# Changes to an antibody Fv against an HPr family phosphocarrier protein

A leucine projects from a helix of the HPr family phosphocarrier protein from Thermoprotei, and three hydrophobic side chains of the starting antibody Fv gather around it. All structures and outcomes here come from computation, and no binding has been measured in an experiment.

Target sequence: MTVEASFKILNRLGLHARPAALFVKTCRKFKSKIVIFKGDRMADAKNILQVLALDVNQGDEIKVVIEGEDEKEAYMEIENLIKKVLPEVDRG

Starting Fv: VH: QVQLVQSGAEVKKPGASVKVSCKASGYTYKLIIFGWFRQAPGQGLEWIGDILPSFGLTNYNEIFKGKATMTADTSTNTAYMELSSLRSEDTAVYYCSRVDAPPYPDYWGQGTLVTVSS VL: DIQMTQRPDSLSASVGDRVTMSCKSSQSLSLGNYLITMLTWYQQKPGQPPKLLIYWGSKLESGVPDRFSGSGSGTDFTFTISSLQPEDIATYYCQNSINNVYTFGQGTKVEIK

The two are predicted to dock like this:
């Protein structure tokens, strides 16, 4: 089983600084494998170095791929984080 | 072309420390991850850790925590890896590499032989 | 931790032979209905650093001859040299980087008869 979804990044800093730290911390809560794509580049969502190196900025679209026993729970929390939490705590 | 040039071979006594450097040059992304690996004589490759110099962030293989310390100098595009409390089993060739997205080492330095002997 | 096991440990073949070796992981390395495979193959010649040949299980790195190929998904992967050349004498390693850890197989040494 695999969950795939695309998101537009709405918060000011994208996946940098504290937003990146929060994103990685959130992903690390789950046992599922979680990867993100920006175009043809990819990062392990649980690795802060790789996420930062992906250079995700406001307005970018990312694809999130989640696979594991808690994939649905991970998806729900990641969706809430990207669509609601990050835009609220990191306003443009 | 991306090029990674490492410091020269070292001979050390047990208990000493060694610091290996890795200088990157050529066309690279602004956000470069340096990976460190080692290979004991006649053996396979072992990951030590990686560092993202732009943010000063490190990620260590658990078995090297407390043994290896990675640092970097962004002004010279140079990464460093220091090993402490050397033992004979630390004798190996130490490699740096660039870890790009997708997350795999793609360019490697020439290697630095560290020999630890009494 | 994901363990990587390569087979065979070594092999001998003649120039022009098709050479095949395997890599098996303790956990699946494939994601997205096996469209993305987190497996990399390296060539290492004596006294030299590893050289990237194949990433994402089957994608050939720029400048690598097309006699090299990778296939497989999930936990079982195959590396093939379609026509062995003298310069292909090396040890070949599979490697994964999923779950924030880099793990290599023990290598397969290729020699000429």
């Amino acid at each position: 089983m695999t969950v795939e979804a695309s998101f537009k990044i709405l918060n000011r800093l994208g996946l940098h600084a504290r937003p990146a730290a929060l994103f990685v911390k959130t992903c690390r809560k789950f046992k599922s494998k979680i990867v993100i794509f920006k175009g043809d580049r990819m990062a392990d969502a649980k690795n802060i170095l790789q996420v930062l190196a992906l250079d995700v900025n406001q307005g970018d679209e990312i694809k999130v791929v989640i696979e594991g026993e808690d994939e649905k729970e991970a998806y729900m929390e990641i969706e809430n984080l990207i669509k609601k939490v990050l835009p609220e705590v990191d306003r443009g | 072309q991306v090029q990674l040039v490492q410091s020269g071979a070292e001979v050390k006594k047990p208990g000493a420390s060694v610091k290996v450097s890795c200088k990157a040059s050529g066309y690279t992304y602004k956000l470069i991850i340096f990976g460190w690996f080692r290979q004991a004589p006649g053996q396979g490759l072992e990951w030590i850790g990686d560092i993202l110099p732009s943010f000063g962030l490190t990620n260590y293989n658990e078995i090297f925590k407390g043994k290896a310390t990675m640092t970097a100098d962004t002004s010279t595009n140079t990464a460093y890896m220091e090993l402490s409390s050397l033992r004979s089993e630390d004798t190996a060739v130490y490699y740096c590499s660039r870890v790009d997205a997708p997350p795999y080492p793609d360019y490697w330095g020439q290697g630095t032989l560290v020999t630890v002997s009494s | 931790d994901i363990q990587m096991t390569q087979r065979p440990d070594s092999l001998s073949a003649s120039v022009g032979d098709r050479v095949t070796m395997s890599c098996k992981s303790s956990q699946s390395l494939s994601l997205g209905n096996y469209l993305i495979t987190m497996l990399t193959w390296y060539q290492q010649k004596p006294g030299q650093p590893p050289k990237l040949l194949i990433y994402w299980g089957s994608k050939l790195e720029s400048g690598v001859p097309d006699r090299f190929s990778g296939s497989g998904s999930g936990t079982d992967f195959t590396f093939t040299i379609s026509s062995l050349q003298p310069e292909d004498i090396a040890t070949y390693y599979c490697q994964n980087s999923i779950n924030n850890v880099y793990t290599f197989g023990q290598g397969t040494k290729v020699e000429i008869k």

That leucine is target Leu49. VH covers its helix, while VL lies across the strands bearing target Lys33, Val35 and Met42. Numbering is sequential within each chain, and Fv residues are marked VH or VL. Each step modifies the best design so far, called the parent sequence.

## Step 1: VL Ser97→Gly/Asn100→Thr

These two CDR-L3 changes leave performance about level, and the parent sequence stays. VL Thr100 still rests against target Asn47 but lacks the asparagine's hydrogen bond to it and the backbone hydrogen bond to Asp44. VL position 97 has no stable contact in either form. The lost bonds appear dispensable in this pairing.

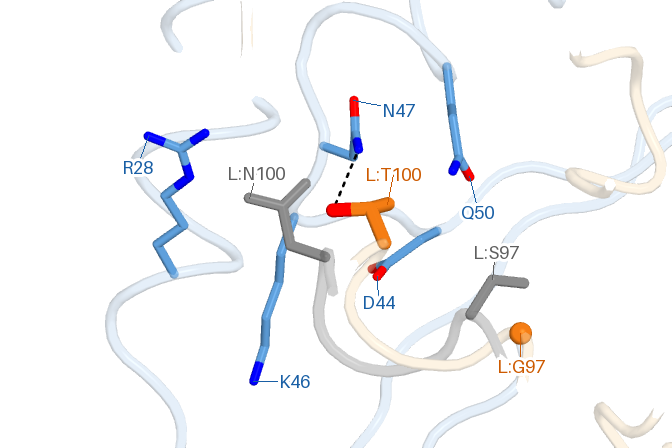
VL Ser97→Gly/Asn100→Thr near target Asp44 and Asn47, with old side chains gray, new ones orange and target residues blue. Throughout, dashed lines are the polar contacts of just the one model drawn; a bond that most other predictions lack is treated as absent in the text.

## Step 2: VH Ala101→Gln / VL Tyr34→Arg

With glutamine in CDR-H3 and arginine in CDR-L1, the design outperforms the parent sequence in silico and replaces it. VH Gln101 keeps the alanine's contact with target Arg41, and its longer, polar side chain adds a hydrogen bond to the Gln50 backbone. VH Asp100 loses its salt bridge to target Arg41. Neither residue at VL 34 holds a contact, so the glutamine is the likelier contributor, though it is not tested alone.

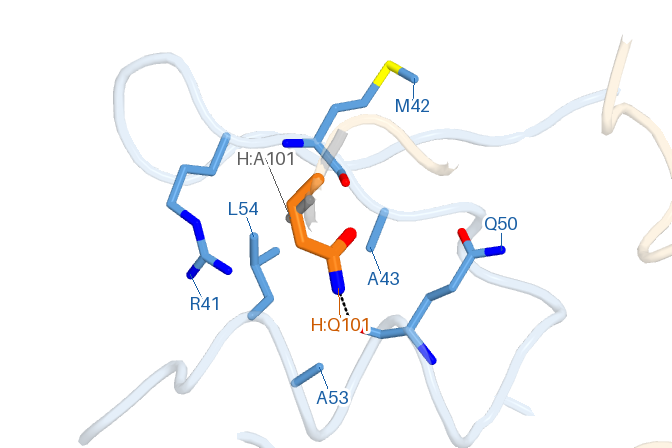
VH Ala101→Gln among target Arg41, Gln50 and Ala53.

## Step 3: VH Leu52→Ser/Phe55→Asp

Making both CDR-H2 residues polar underperforms in silico, and the pair is dropped. VH Leu52 lies against target Leu49 and Leu52, whereas serine only grazes the latter. VH Asp55 keeps the phenylalanine's contact with target Leu52 and adds Ala17. The Fv shifts, and VH Leu31 loses target Ala53 and Asp55. Small polar groups probably cover this hydrophobic helix face poorly.

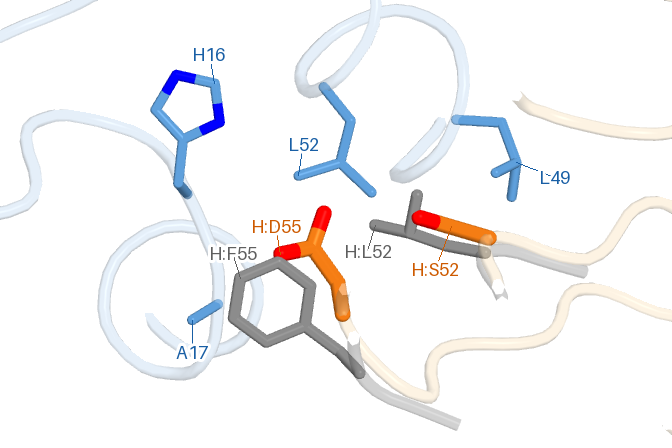
VH Leu52→Ser/Phe55→Asp near target Ala17, Leu49 and Leu52, with the old binder superimposed on the new pose.

## Step 4: VH Leu57→Phe / VL Ile98→Glu

Phenylalanine in CDR-H2 with glutamate in CDR-L3 roughly ties the parent sequence, so neither is kept. VH Phe57 adds target Leu52 to the existing contacts with Ile48 and Leu49. VL Glu98 lies against target Lys33, as isoleucine does, and also forms a salt bridge with it. The extra contacts bring no evident advantage.

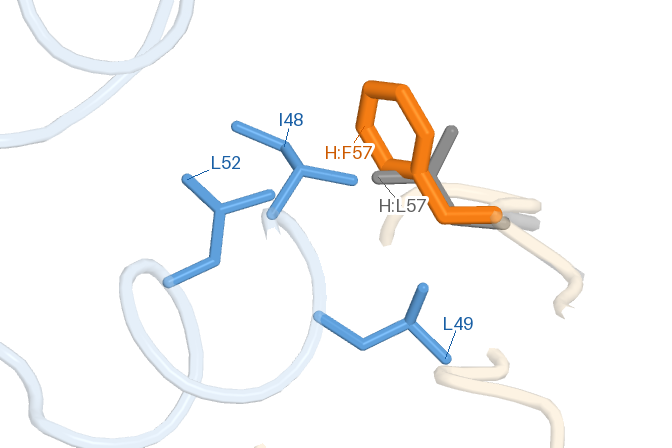
VH Leu57→Phe beside target Ile48, Leu49 and Leu52.

## Step 5: VL Gln27→Asp

Aspartate at this CDR-L1 position makes no appreciable difference and is not carried forward. A hydrogen bond to target Lys33 becomes a salt bridge. The charge pair may gain little because water competes for both partners.

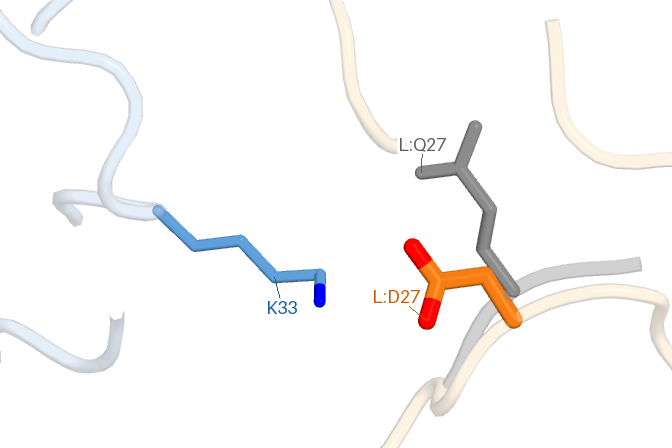
VL Gln27→Asp beside target Lys33.

## Step 6: VH Ile51→Tyr/Thr58→Phe

The design with two new CDR-H2 aromatics underperforms in silico and is set aside. Both positions only brush target Leu49, before and after, while VH Gln101 gains contact with target Ala53. The contacts do not explain the decline.

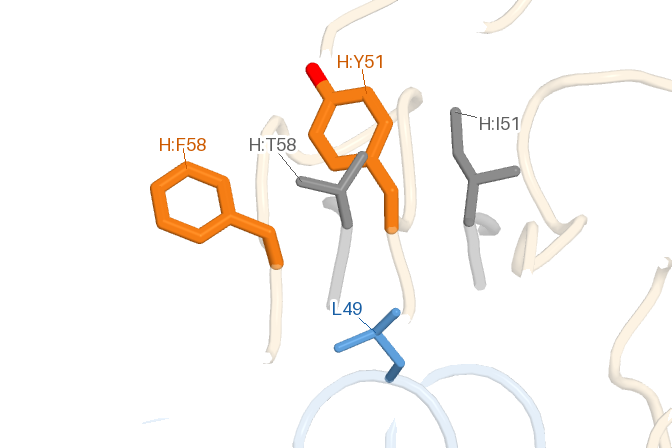
VH Ile51→Tyr/Thr58→Phe near target Leu49.

## Step 7: VH Gln101→Trp / VL Asn100→Thr

Changing both CDR3 loops this way underperforms in silico, leaving the parent sequence in place. VH Trp101 touches target Arg41, Gln50 and Ala53 but gives up the glutamine's hydrogen bond to the Gln50 backbone. VL Thr100 again loses the hydrogen bond to target Asn47. Since that threonine is tolerated in step 1, suspicion falls on the tryptophan.

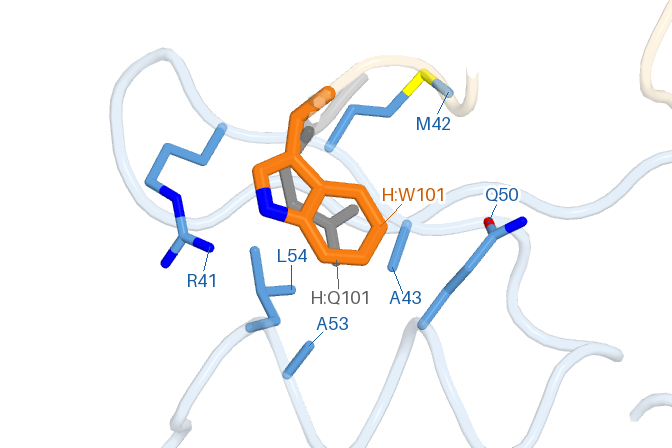
VH Gln101→Trp among target Arg41, Gln50 and Ala53.

## Step 8: VL Ile98→Trp

Tryptophan at this CDR-L3 position outperforms isoleucine in silico and joins the parent sequence. Isoleucine reaches only target Lys33, while the broad indole spans Lys33, Val35 and Asp44. VL Leu31 also gains target Val65, and VL Asn99 forms a backbone hydrogen bond to target Asp44. This lone change accounts for the gain, plausibly by covering more of the strand surface.

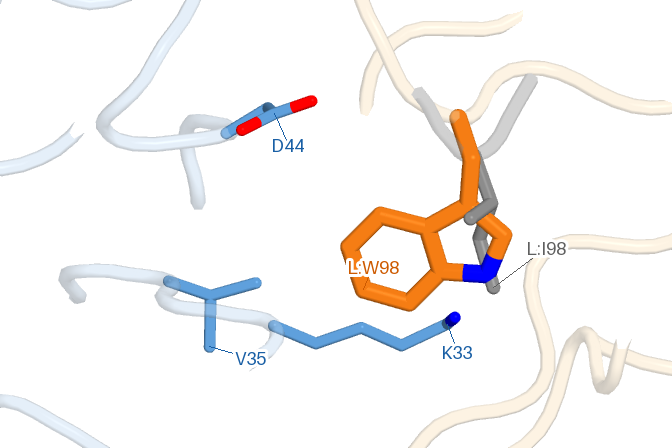
VL Ile98→Trp with target Lys33, Val35 and Asp44.

## Step 9: VL Leu29→His/Leu35→Val

Replacing these two CDR-L1 leucines underperforms by a wide margin in silico, so both leucines stay. Their faint contacts, with target Lys33 and Glu4 respectively, disappear. Farther away, VH Ile33 loses target Gln50 and Ala53, and VH Leu31 loses target Asp55, although a few other contacts form. The leucines may support the loop's shape and thereby the seating of the whole Fv.

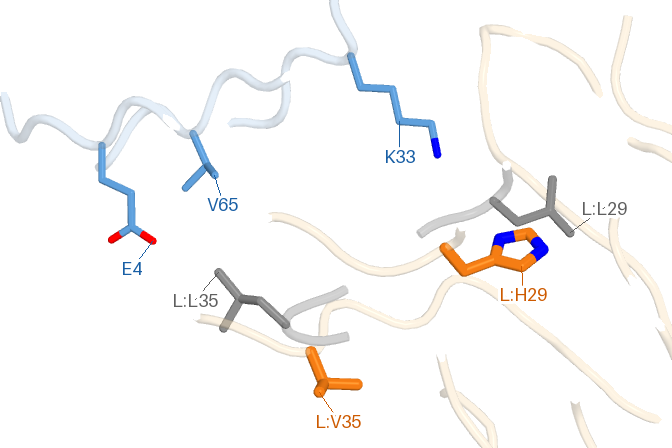
VL Leu29→His/Leu35→Val near target Glu4, Lys33 and Val65.

## Step 10: VH Asp50→Leu/Phe55→Ser

This CDR-H2 pair performs much like the parent sequence and is not adopted. VH position 50 skims target Leu49 either way, and VH Ser55 retains little of the ring's contact with target Leu52. Tolerance of that loss suggests that removing VH Leu52 is the larger problem in step 3, though the aspartate there could also matter.

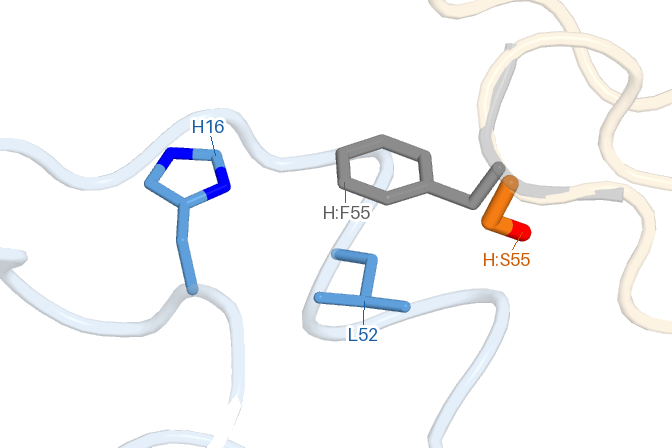
VH Phe55→Ser near target His16 and Leu52.

## Step 11: VH Ile33→Pro/Pro103→Thr

Adding a proline to CDR-H1 and removing one from CDR-H3 underperforms in silico, and both changes are discarded. VH Ile33 contacts target Leu49, Gln50 and Ala53, of which proline keeps only Ala53. VH position 103 trades target Gln50 for Met42. Although VH Pro102 picks up target Gln50 and Ala53, VH Gln101 loses its hydrogen bond to the target backbone. Either change could reshape a loop against the helix.

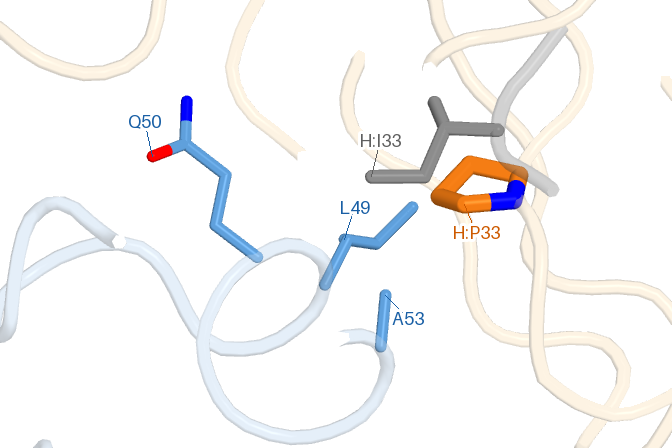
VH Ile33→Pro beside target Leu49, Gln50 and Ala53.

## Step 12: VL Leu31→Tyr/Gly32→His

With two adjacent rings in CDR-L1, the design underperforms severely in silico and is rejected. VL Leu31 sits among target Lys33, Val35, Val65 and Glu67, but tyrosine keeps only the first two. VL His32 lacks the glycine's backbone hydrogen bond to target Glu67, and VL Trp98 loses target Val35 and Asp44. One or both rings probably keep the loop from settling onto the strands.

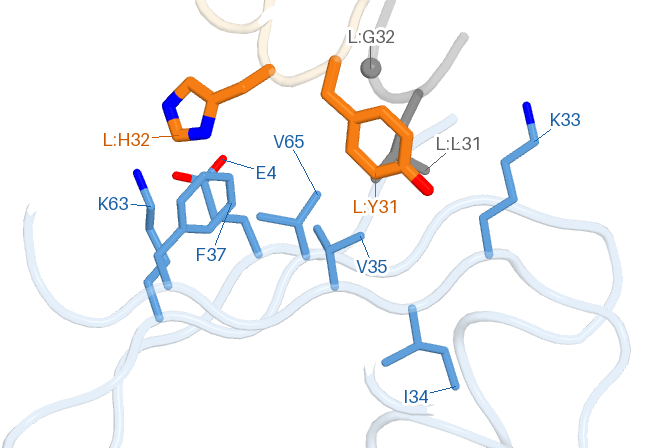
VL Leu31→Tyr/Gly32→His near target Lys33, Val35 and Val65.

## Step 13: VH Leu57→Ile / VL Gly32→Lys

Isoleucine in CDR-H2 and lysine in CDR-L1 together outperform the parent sequence in silico, and both are kept. VH position 57 stays on target Leu49. VL Lys32 preserves the backbone hydrogen bond to target Glu67, lies along Glu4 and Val65, and forms a salt bridge with Glu4, despite the like charge of target Lys63 nearby.

Elsewhere, VH Tyr29 gains a hydrogen bond to the target Ala53 backbone, and VH Asp100 regains its salt bridge with target Arg41. The flexible lysine is an attractive explanation, but its share cannot be separated from the isoleucine's.

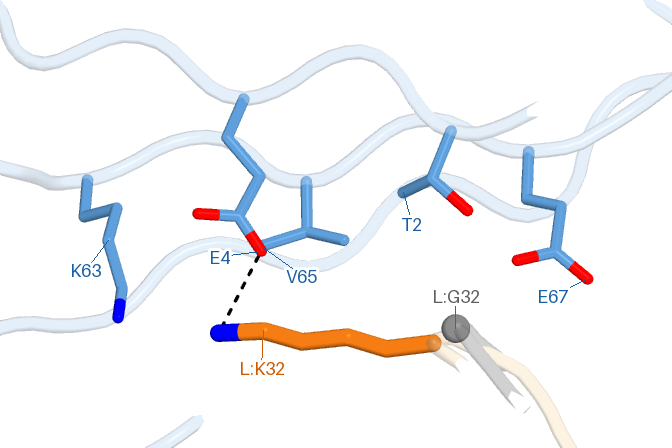
VL Gly32→Lys among target Glu4, Lys63, Val65 and Glu67.

## Step 14: VH Leu31→Gly

Removing this CDR-H1 side chain underperforms in silico, so the parent sequence stands. Leucine rests on target Ala53 and Asp55, while glycine scarcely reaches Ala53. Hydrogen bonds from VH Tyr29, Asp100 and Gln101 to the target helix also vanish, suggesting that bulk here helps position its neighbours.

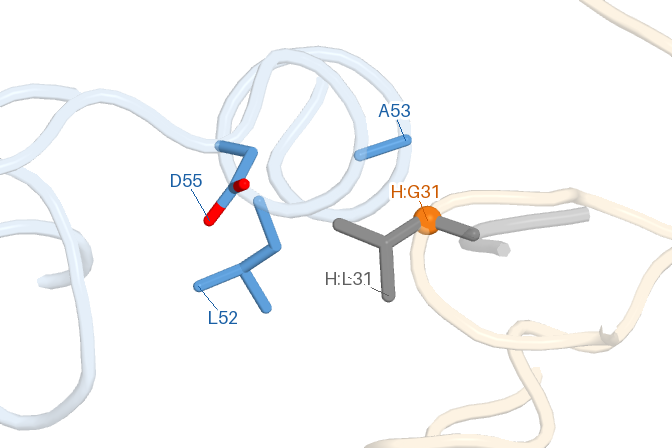
VH Leu31→Gly near target Leu52, Ala53 and Asp55.

## Step 15: VH Leu31→Tyr/Thr58→Ala

Tyrosine in CDR-H1 with alanine in CDR-H2 outperforms in silico, giving a new parent sequence. VH Tyr31 covers target Ala53 and Asp55, as leucine does, and VH Ala58 gives up a marginal contact with target Leu49. VH Pro103 gains target Asp44, while some contacts with target Gln50 and Arg41 go, including the salt bridge. The ring may fit the helix end better, but the contacts do not settle which change helps.

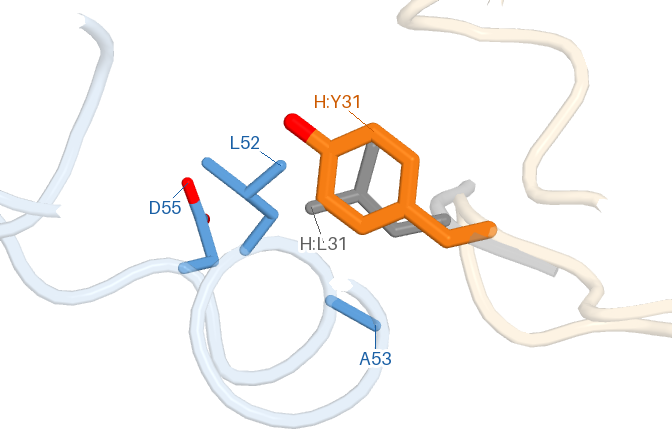
VH Leu31→Tyr near target Leu52, Ala53 and Asp55.

## Step 16: VH Ser54→Arg/Pro102→Arg

Arginines in CDR-H2 and CDR-H3 underperform in silico and are not retained. VH position 54 has no lasting contact in either form, and VH Arg102 loses most of the proline's contact with target Met42. VH Gln101 gains a backbone pairing with target Met42 but loses its hydrogen bond to Arg41, and VH Asp100 loses its backbone bond to target Gln50. Proline's rigidity may hold this loop in a more favorable shape.

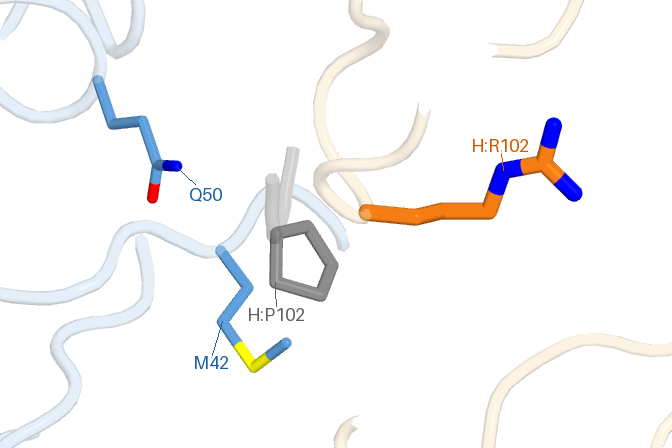
VH Pro102→Arg near target Met42 and Gln50.

## The resulting Fv

The best design comes from step 15. It carries VH Leu31→Tyr/Leu57→Ile/Thr58→Ala/Ala101→Gln and VL Gly32→Lys/Tyr34→Arg/Ile98→Trp. It far outperforms the start in silico, and its interface is predicted with confidence.

Final Fv: VH: QVQLVQSGAEVKKPGASVKVSCKASGYTYKYIIFGWFRQAPGQGLEWIGDILPSFGIANYNEIFKGKATMTADTSTNTAYMELSSLRSEDTAVYYCSRVDQPPYPDYWGQGTLVTVSS VL: DIQMTQRPDSLSASVGDRVTMSCKSSQSLSLKNRLITMLTWYQQKPGQPPKLLIYWGSKLESGVPDRFSGSGSGTDFTFTISSLQPEDIATYYCQNSWNNVYTFGQGTKVEIK

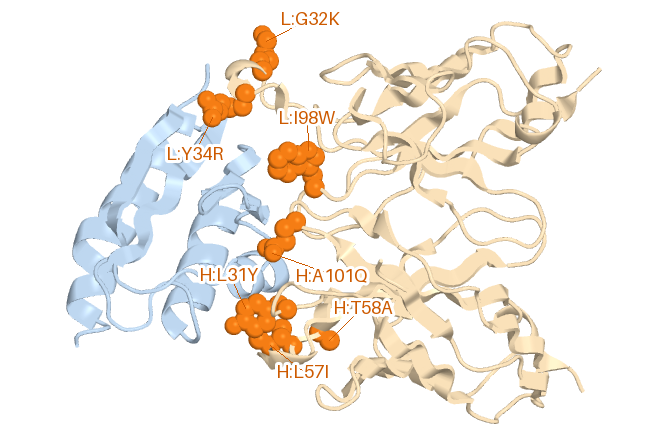
The final complex, with the target pale blue, the binder pale orange and side chains that differ from the start as orange spheres.

## What the predictions favor

On the target helix, the predictions favor aliphatic cover of Leu49 by VH Ile33, Leu52 and Ile57, and a bulky residue such as VH Tyr31 over target Ala53 and Asp55. At VH 101 they favor glutamine, which hydrogen bonds to the target Gln50 backbone.

On the strands, they favor broad, aromatic VL Trp98 across target Lys33, Val35 and Asp44, with aliphatic VL Leu31 alongside. VL Lys32 suits the site while keeping the backbone hydrogen bond to target Glu67, although its salt bridge is absent from the final model.

Acidic partners for target Lys33 bring no clear predicted benefit, and glycine at VH 31 is disfavored. Paired changes also argue against making VH 52 and 55 both polar, placing aromatics at VH 51 and 58 or at VL 31 and 32, replacing VL Leu29 and Leu35, and removing the CDR-H3 prolines.